Reshaping a nanobody against a PEGA domain-containing protein

The starting design is a 123-residue nanobody that rests all three of its binding loops on a bacterial PEGA domain-containing protein. CDR1 and CDR2 cover a patch of strands and neighboring loops, while CDR3 runs alongside a strand and forms backbone hydrogen bonds with the target.

The target sequence: MHHLHRFIFFSVAMVLAATSCSHVTFAPKSRQGLMLLAIPPSAQVYVDHRYWGTGIELERIPRLLPIGRHELLIVTPDHYPYYSTFTLKAHELLRRRPGLVRISEK

The starting nanobody: QVQLVESGGGLVQAGGSLRLSCAASGFTSSFIAYGWYRQAPGKEREFVAAIIRIAGPTYYADSVKGRFTISRDNAKNTVYLQMNSLKPEDTAVYYCAVDQGEGPMRFERFDYWGQGTQVTVSS

The two are predicted to dock like this:
């Protein structure tokens, strides 16, 4: 009885989900990305005006992006802000080691 | 082409306040730095303050920390410098600047500069 009830419920949920699919948009899956190397753990990273996370969350971890031009901003408490642009080709994993400069470096 | 128009300069007594404005247009990136610099007669131009347009971090010269506040209104593409507790040594021409360069934003050279606005602090 439970198996039949679960099958009927699953089938009805499948039909309702199928009926609602015309109103649900699935985001395209990106196959290329950026991996940051040697960034301070406390760095705050922005890509395309969106906050990605801290250096400890992002160090050596690939993050996927659409093909095309992107903007990178890295802000830390003790370095000058770092700005760069980059362009991703299909299936490219881009590795970046930003050259950060300490504010008080003399 | 980037254009910068400063306003809000003038004459003020020591201890007073002024608010400078700079309307910016023609930049091609959302990740730019606005900056304020000043030059007193016979002195080198010096950094005053900077702010990142999108992210919002602020940077100040030691001589103005706690007295000056940089801010921006992104809807108007305008950067502001609120100057409080003004001293005669703050007397200078104040310049607005924008940096669109890649790499570290060292605040040593900005790509574009305004015409400047005079600030005079009398004692």
């Amino acid at each position: 009885m439970h198996h039949l009830h679960r099958f009927i419920f699953f089938s009805v949920a499948m039909v309702l989900a199928a009926t609602s699919c015309s109103h649900v948009t699935f985001a395209p899956k990106s196959r290329q990305g950026l991996m940051l190397l040697a960034i301070p753990p406390s760095a705050q990273v922005y890509v395309d005006h969106r906050y990605w996370g801290t250096g400890i969350e992002l160090e050596r971890i690939p993050r996927l992006l659409p093909i095309g031009r992107h903007e990178l901003l890295i802000v830390t408490p003790d370095h000058y802000p770092y700005y760069s642009t980059f362009t991703l080709k299909a299936h490219e994993l881009l590795r970046r080691r930003p050259g950060l400069v300490r504010i008080s470096e003399k | 082409q980037v254009q910068l128009v400063e306003s809000g300069g003038g004459l003020v007594q020591a201890g007073g306040s002024l608010r400078l404005s700079c309307a910016a247009s023609g930049f091609t990136s959302s990740f730019i730095a606005y900056g304020w610099y000043r030059q007193a007669p016979g002195k080198e131009r010096e950094f005053v303050a900077a702010i990142i347009r999108i992210a919002g971090p602020t940077y100040y010269a030691d001589s103005v920390k706690g007295r000056f506040t940089i801010s921006r209104d992104n809807a108007k593409n305008t950067v502001y410098l609120q100057m409080n507790s003004l001293k005669p040594e703050d007397t200078a021409v104040y310049y607005c600047a924008v940096d669109q360069g890649e790499g570290p934003m060292r605040f040593e050279r900005f790509d574009y500069w305004g015409q400047g606005t005079q600030v005079t602090v009398s004692s």

Residues are numbered sequentially along each chain, without an antibody numbering scheme. Every structure and effect here comes from computational prediction, and none is measured. Each design is made from, and compared with, the best one so far, called the baseline.

The binder's Ala55, in CDR2, touches the target's Tyr46. If we make p.Ala55Val, do we lose affinity? No, we are predicted to gain it. Valine keeps that contact and also reaches target Leu73, so its two extra methyl groups probably fill out a hydrophobic patch. This becomes the baseline.

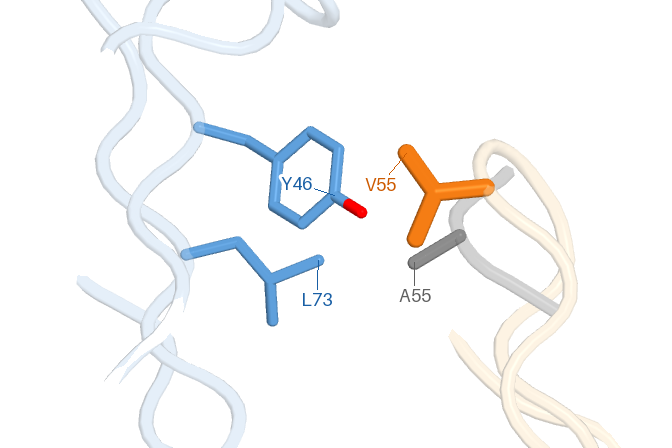
The p.Ala55Val site, with the old side chain in gray, the new one in orange, and target Tyr46 and Leu73 in blue. Here and below, any dashes link polar atoms that lie close in one sampled model; the text follows the consensus of the predictions, so the two can differ.

In CDR3, Gly103 and Met105 make backbone hydrogen bonds with target Tyr83 and Pro81 respectively, and Met105 also leans on both. If the binder carried p.Gly103Ile and p.Met105Ile, would its binding get stronger? No, it is predicted to weaken sharply, and the baseline stands. The nanobody can no longer be placed reliably. A branched side chain replacing glycine might disturb the backbone pairing, but this design cannot separate the two mutations.

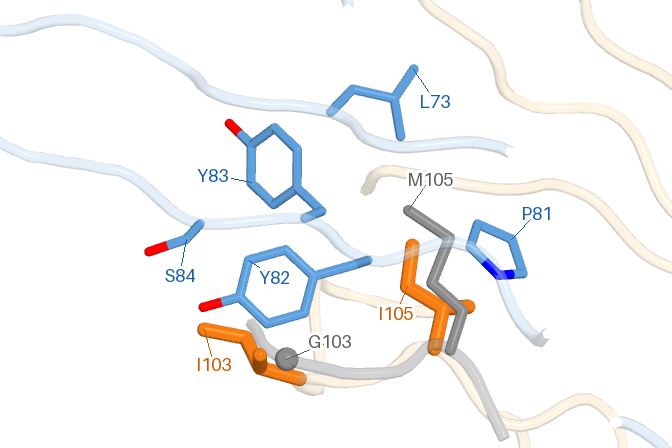
The p.Gly103Ile and p.Met105Ile sites with target Leu73, Pro81, Tyr82, Tyr83 and Ser84.

Between those positions, binder Pro104 lies against target Tyr82 and Val101. With p.Pro104Val, is binding tightened or loosened? Tightened, by the look of the prediction. Valine stays with Val101 and trades Tyr82 for Tyr80. It may help by remaining compact and nonpolar while freeing the backbone from proline's ring. The mutation is carried forward.

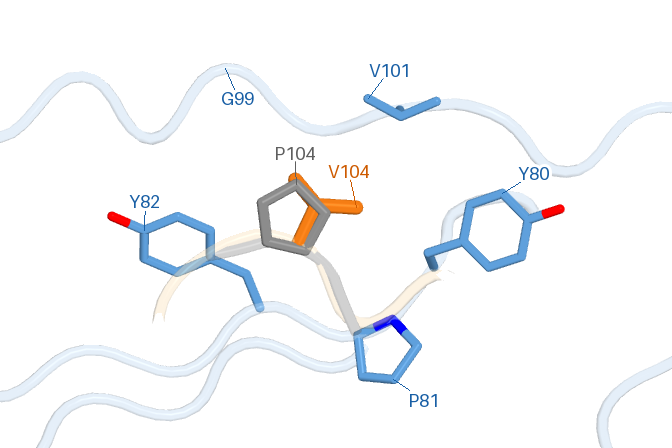
The p.Pro104Val site near target Tyr80, Tyr82 and Val101, with the old binder laid onto the new pose.

Binder Val104 now meets target Tyr80 and Val101, while Gly56 in CDR2 has no steady partner. What would you expect p.Gly56Pro and p.Val104Leu to do to binding, if anything? Probably weaken it a great deal, the prediction says, so neither is kept. Leucine touches target Tyr82, Leu100 and Val101 but leaves Tyr80. Pro56 finds no partner, and binder Ile54 gains target Leu73. Leucine may be too long here, or proline may strain CDR2.

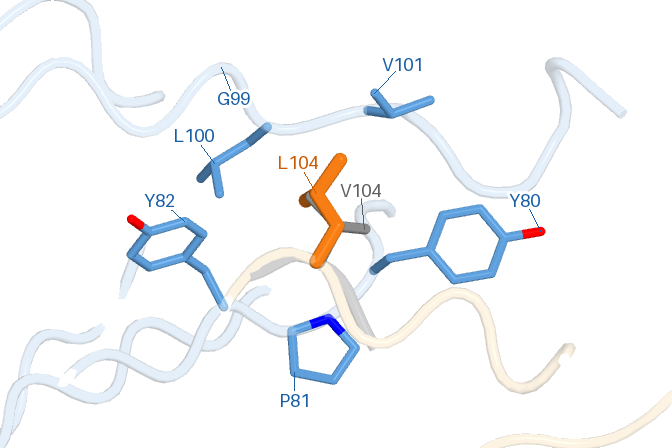
The p.Val104Leu site with target Tyr80, Tyr82, Leu100 and Val101.

Arg106 in CDR3 also rests against target Tyr80 and Val101. Does p.Arg106His raise binding? It doesn't; it lowers predicted binding, and arginine stays. Histidine holds on to Val101 alone, which suggests that arginine's long, flexible side chain is useful for spanning both target residues.

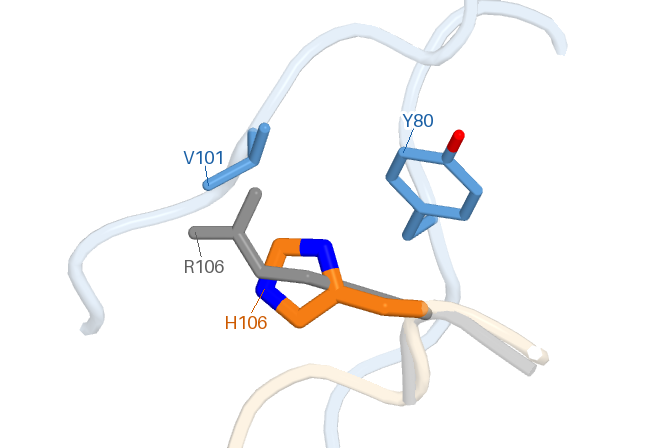
The p.Arg106His site beside target Tyr80 and Val101.

In the baseline, binder Met105 sits against target Pro81 and bonds to its backbone. If we make p.Met105Tyr, do we lose affinity? Yes, predicted affinity falls steeply, and the mutation is dropped. Tyrosine preserves both interactions, so the contacts don't explain the loss. Its broad, rigid ring may simply be hard to accommodate.

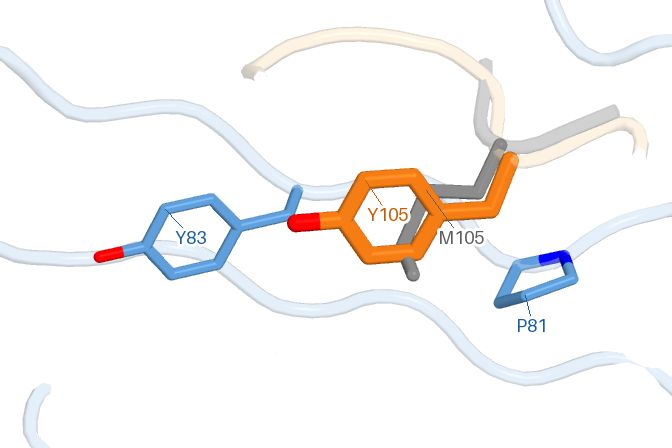
The p.Met105Tyr site with target Pro81 and Tyr83.

Binder Gly103 holds target Tyr83 through a backbone hydrogen bond. If the binder carried p.Gly103Phe, would its binding get stronger? No, it is predicted to be far weaker, so glycine remains. The bond survives and the ring meets target Tyr82 and Ser84, but neighboring binder Glu102 loses its packing against target Tyr83 and Thr85. A bulky side chain seems to crowd this closely paired stretch.

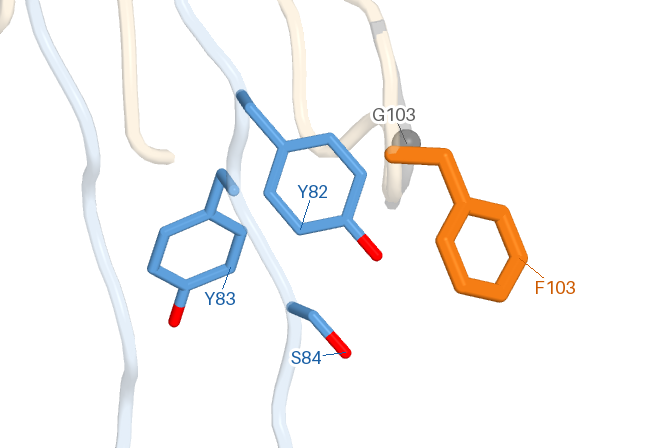
The p.Gly103Phe site alongside target Tyr82, Tyr83 and Ser84.

That same Glu102 lies along target Tyr83, Ser84 and Thr85 and hydrogen bonds to Thr85, whereas binder Gly56 makes no lasting contact. With p.Gly56Asn and p.Glu102Leu, is binding tightened or loosened? Loosened, in the prediction, and the baseline is unchanged. Leu102 touches only Tyr83, and Asn56 gains no partner. Binder Ile54 picks up target Leu73, while binder Asp62 comes near target Glu105, another negative charge. That repulsion, a greasy residue at a polar site, or the loss of glycine's flexibility could each contribute.

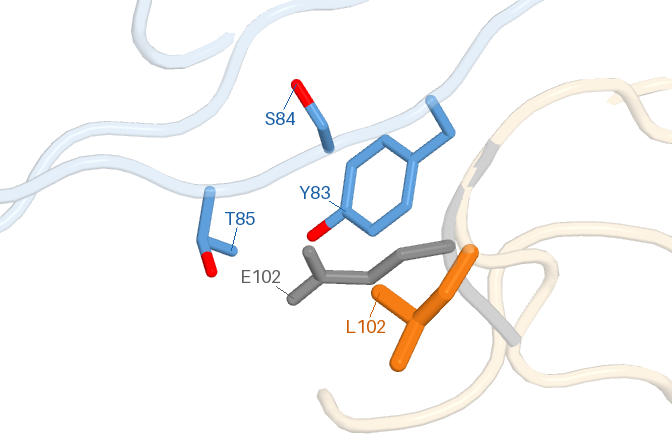
The p.Glu102Leu site with target Tyr83, Ser84 and Thr85.

Ile52 in CDR2 nestles against target Leu73 and Pro81 in the baseline. What would you expect p.Ile52Leu to do to binding, if anything? Probably nothing, as predicted binding is about the same. Leucine reaches the same partners, so the site appears to accept either shape of this hydrophobic side chain. The baseline keeps isoleucine.

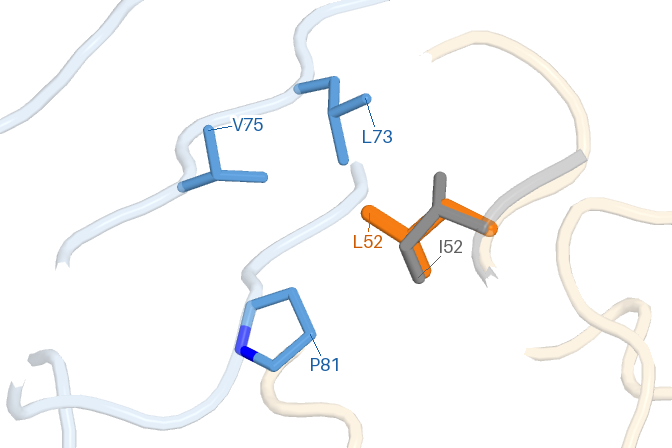
The p.Ile52Leu site among target Leu73, Val75 and Pro81.

In CDR3, Gln100 has no steady contact, and Glu102 still hydrogen bonds to target Thr85 and lies along Tyr83 to Thr85. Do p.Gln100Arg and p.Glu102Lys raise binding? They do in the prediction, and both join the baseline. Each new residue merely grazes target Tyr83, so the contacts don't account for the gain. The shift toward positive charge might matter, and the bonds to Thr85 are evidently dispensable in this combination.

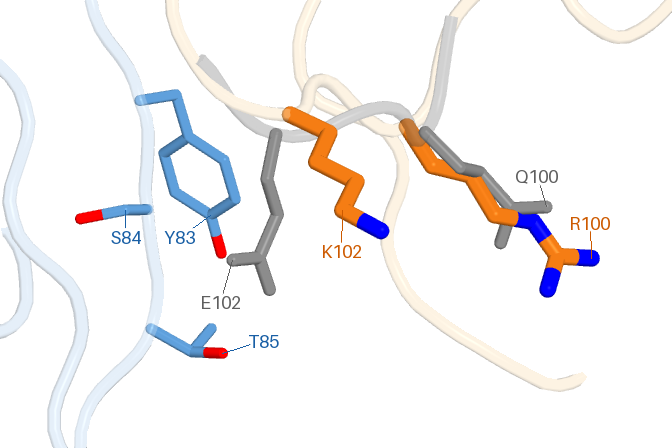
The p.Gln100Arg and p.Glu102Lys sites with target Tyr83, Ser84 and Thr85.

Ile32 in CDR1 now touches target Tyr83, and binder Arg106 spans target Tyr80 and Val101. If we make p.Ile32Glu and p.Arg106His, do we lose affinity? Yes, computed affinity falls a long way, and both are discarded. Glu32 still meets Tyr83, but His106 again misses Tyr80. The nanobody shifts, separating its Val55 from target Leu73 and its Tyr59 from target Ile103. Histidine was already unfavorable alone, and a charge in place of Ile32 may add to the cost.

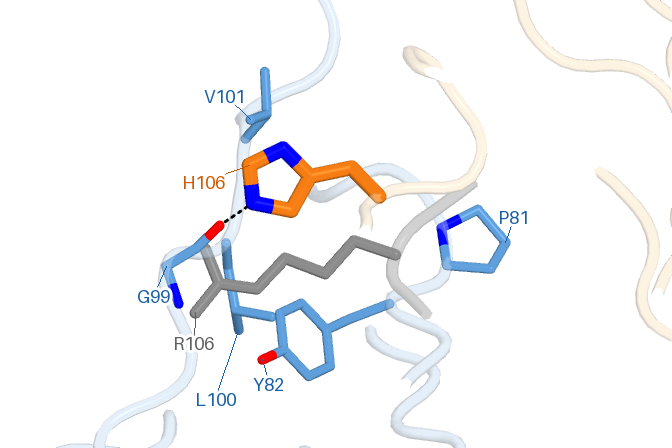
The p.Arg106His site near target Pro81, Tyr82 and Val101, with the old binder laid onto the new pose.

Tyr59 in CDR2 covers target Pro81 and Ile103, while Phe107 in CDR3 covers target Tyr80 and Pro81. If the binder carried p.Tyr59Leu and p.Phe107Leu, would its binding get stronger? No, it is expected to weaken greatly, and the baseline holds. No dependable binding arrangement emerges. Aromatic rings often stack well on proline, so removing both from around Pro81 plausibly undermines the interface, though their separate shares are unknown.

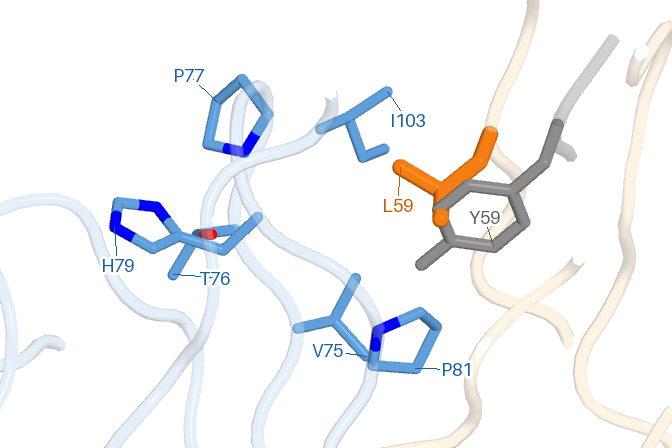
The p.Tyr59Leu site with target Val75, His79, Pro81 and Ile103.

Binder Val104 and Phe107 share target Tyr80, and also touch target Val101 and Pro81 respectively. With p.Val104Ser and p.Phe107His, is binding tightened or loosened? Much loosened, going by the prediction, so neither goes forward. The nanobody's position is too uncertain to read contacts from. Both replacements are smaller and more polar, which together probably strips hydrophobic cover from Tyr80.

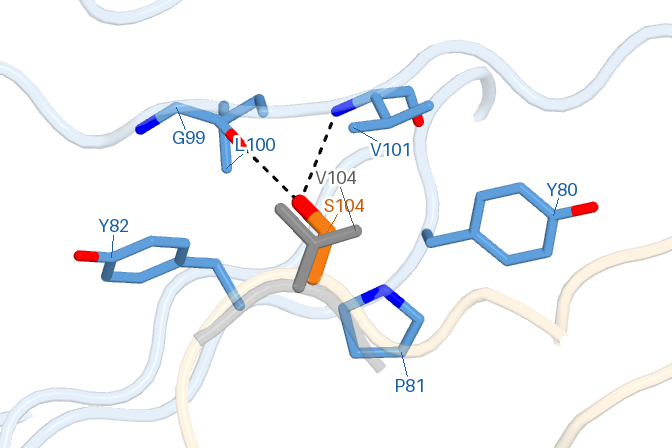
The p.Val104Ser site with target Tyr80, Pro81, Tyr82 and Val101.

Binder Tyr59 reaches target Pro81 and Ile103, and binder Met105 both touches Pro81 and bonds to its backbone. What would you expect p.Tyr59Phe and p.Met105Ile to do to binding, if anything? Probably strengthen it, according to the prediction, and the pair enters the baseline. Phe59 retains Pro81 but not Ile103, and Ile105 keeps both of methionine's interactions. Binder Ile52 gains target Leu73, binder Val55 swaps Leu73 for target His49, and binder Glu108 forms a hydrogen bond to target Tyr80. The benefit may come from this resettling, with neither mutation isolated. Since Ile105 is accepted here, p.Gly103Ile looks the likelier cause of their earlier joint loss.

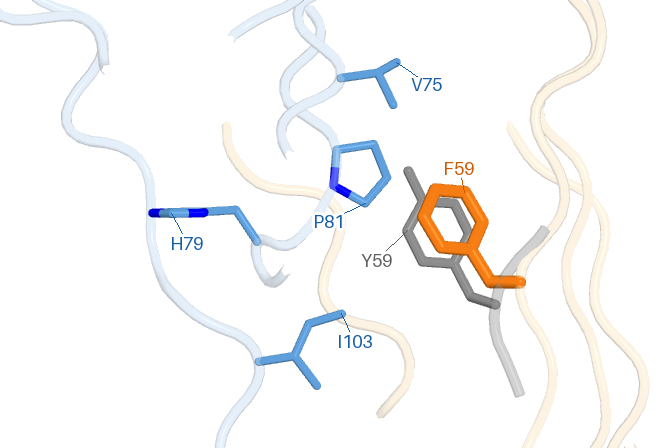
The p.Tyr59Phe site with target Val75, His79, Pro81 and Ile103.

Ile32 in CDR1 leans on target Tyr83, and Ile54 in CDR2 sits among target His49, Leu73 and Tyr83. Do p.Ile32Phe and p.Ile54Tyr raise binding? They don't; they lower predicted binding substantially, and both isoleucines stay. Phe32 has no stable contact and Tyr54 keeps only His49, although binder Phe59 gains target Val75. The rings seem unable to tuck in where the smaller, branched side chains fit.

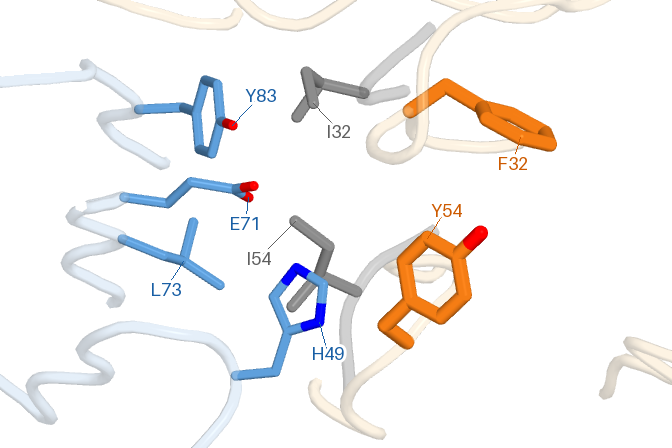
The p.Ile32Phe and p.Ile54Tyr sites with target His49, Glu71, Leu73 and Tyr83.

Glu108 in CDR3 hydrogen bonds to target Tyr80. If we make p.Glu108Leu, do we lose affinity? Yes, predicted affinity drops heavily, so glutamate is retained. The complex has no trustworthy structure to inspect. Leucine's side chain cannot form the hydrogen bond, but earlier baselines manage without it, so glutamate may also support the loop's shape or suit its exposure to water.

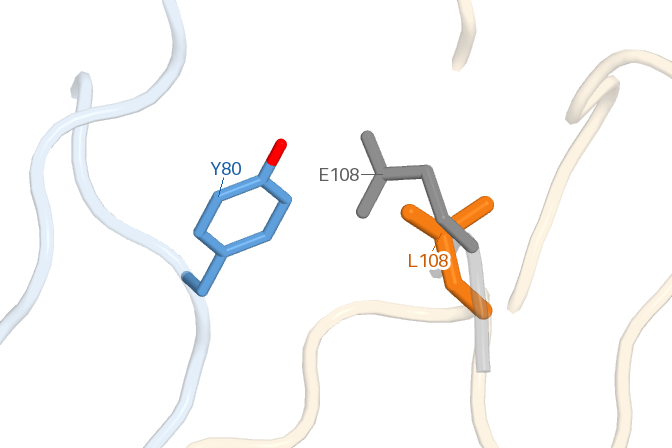
The p.Glu108Leu site beside target Tyr80.

The best design overall carries p.Ala55Val, p.Tyr59Phe, p.Gln100Arg, p.Glu102Lys, p.Pro104Val and p.Met105Ile. It is predicted to bind far better than the starting nanobody, with a confidently modelled interface.

Its sequence: QVQLVESGGGLVQAGGSLRLSCAASGFTSSFIAYGWYRQAPGKEREFVAAIIRIVGPTFYADSVKGRFTISRDNAKNTVYLQMNSLKPEDTAVYYCAVDRGKGVIRFERFDYWGQGTQVTVSS

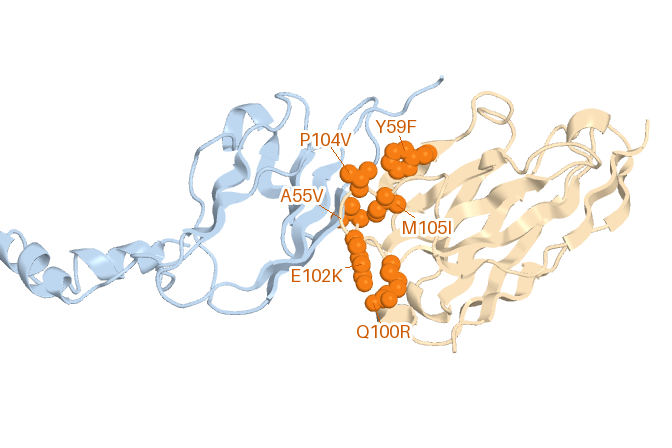
The whole final complex, with the target in pale blue, the binder in pale orange, and side chains that differ from the start as orange spheres.

Against this target, the predictions favor a mostly hydrophobic interface built around backbone bonds from binder positions 103 and 105 to target Tyr83 and Pro81. On the binder, they favor glycine at 103, isoleucine or methionine at 105, and a compact valine at 104 and long arginine at 106 to bridge target Tyr80 and Val101. Aromatic rings at binder positions 59 and 107 flank Pro81, and glutamate at 108 gives Tyr80 a polar partner. The patch of target Tyr46, His49, Leu73 and Tyr83 suits aliphatic binder residues: isoleucine at 32 and 54, isoleucine or leucine at 52, and valine at 55. At the rim, binder Arg100 and Lys102 are favored as a pair.

The clearest things to avoid in the binder are aromatic bulk at 103 or 105, histidine at 106 and leucine at 108. Paired mutations also argue against removing both rings around target Pro81, making the cover over Tyr80 more polar, or putting rings at binder positions 32 and 54 together.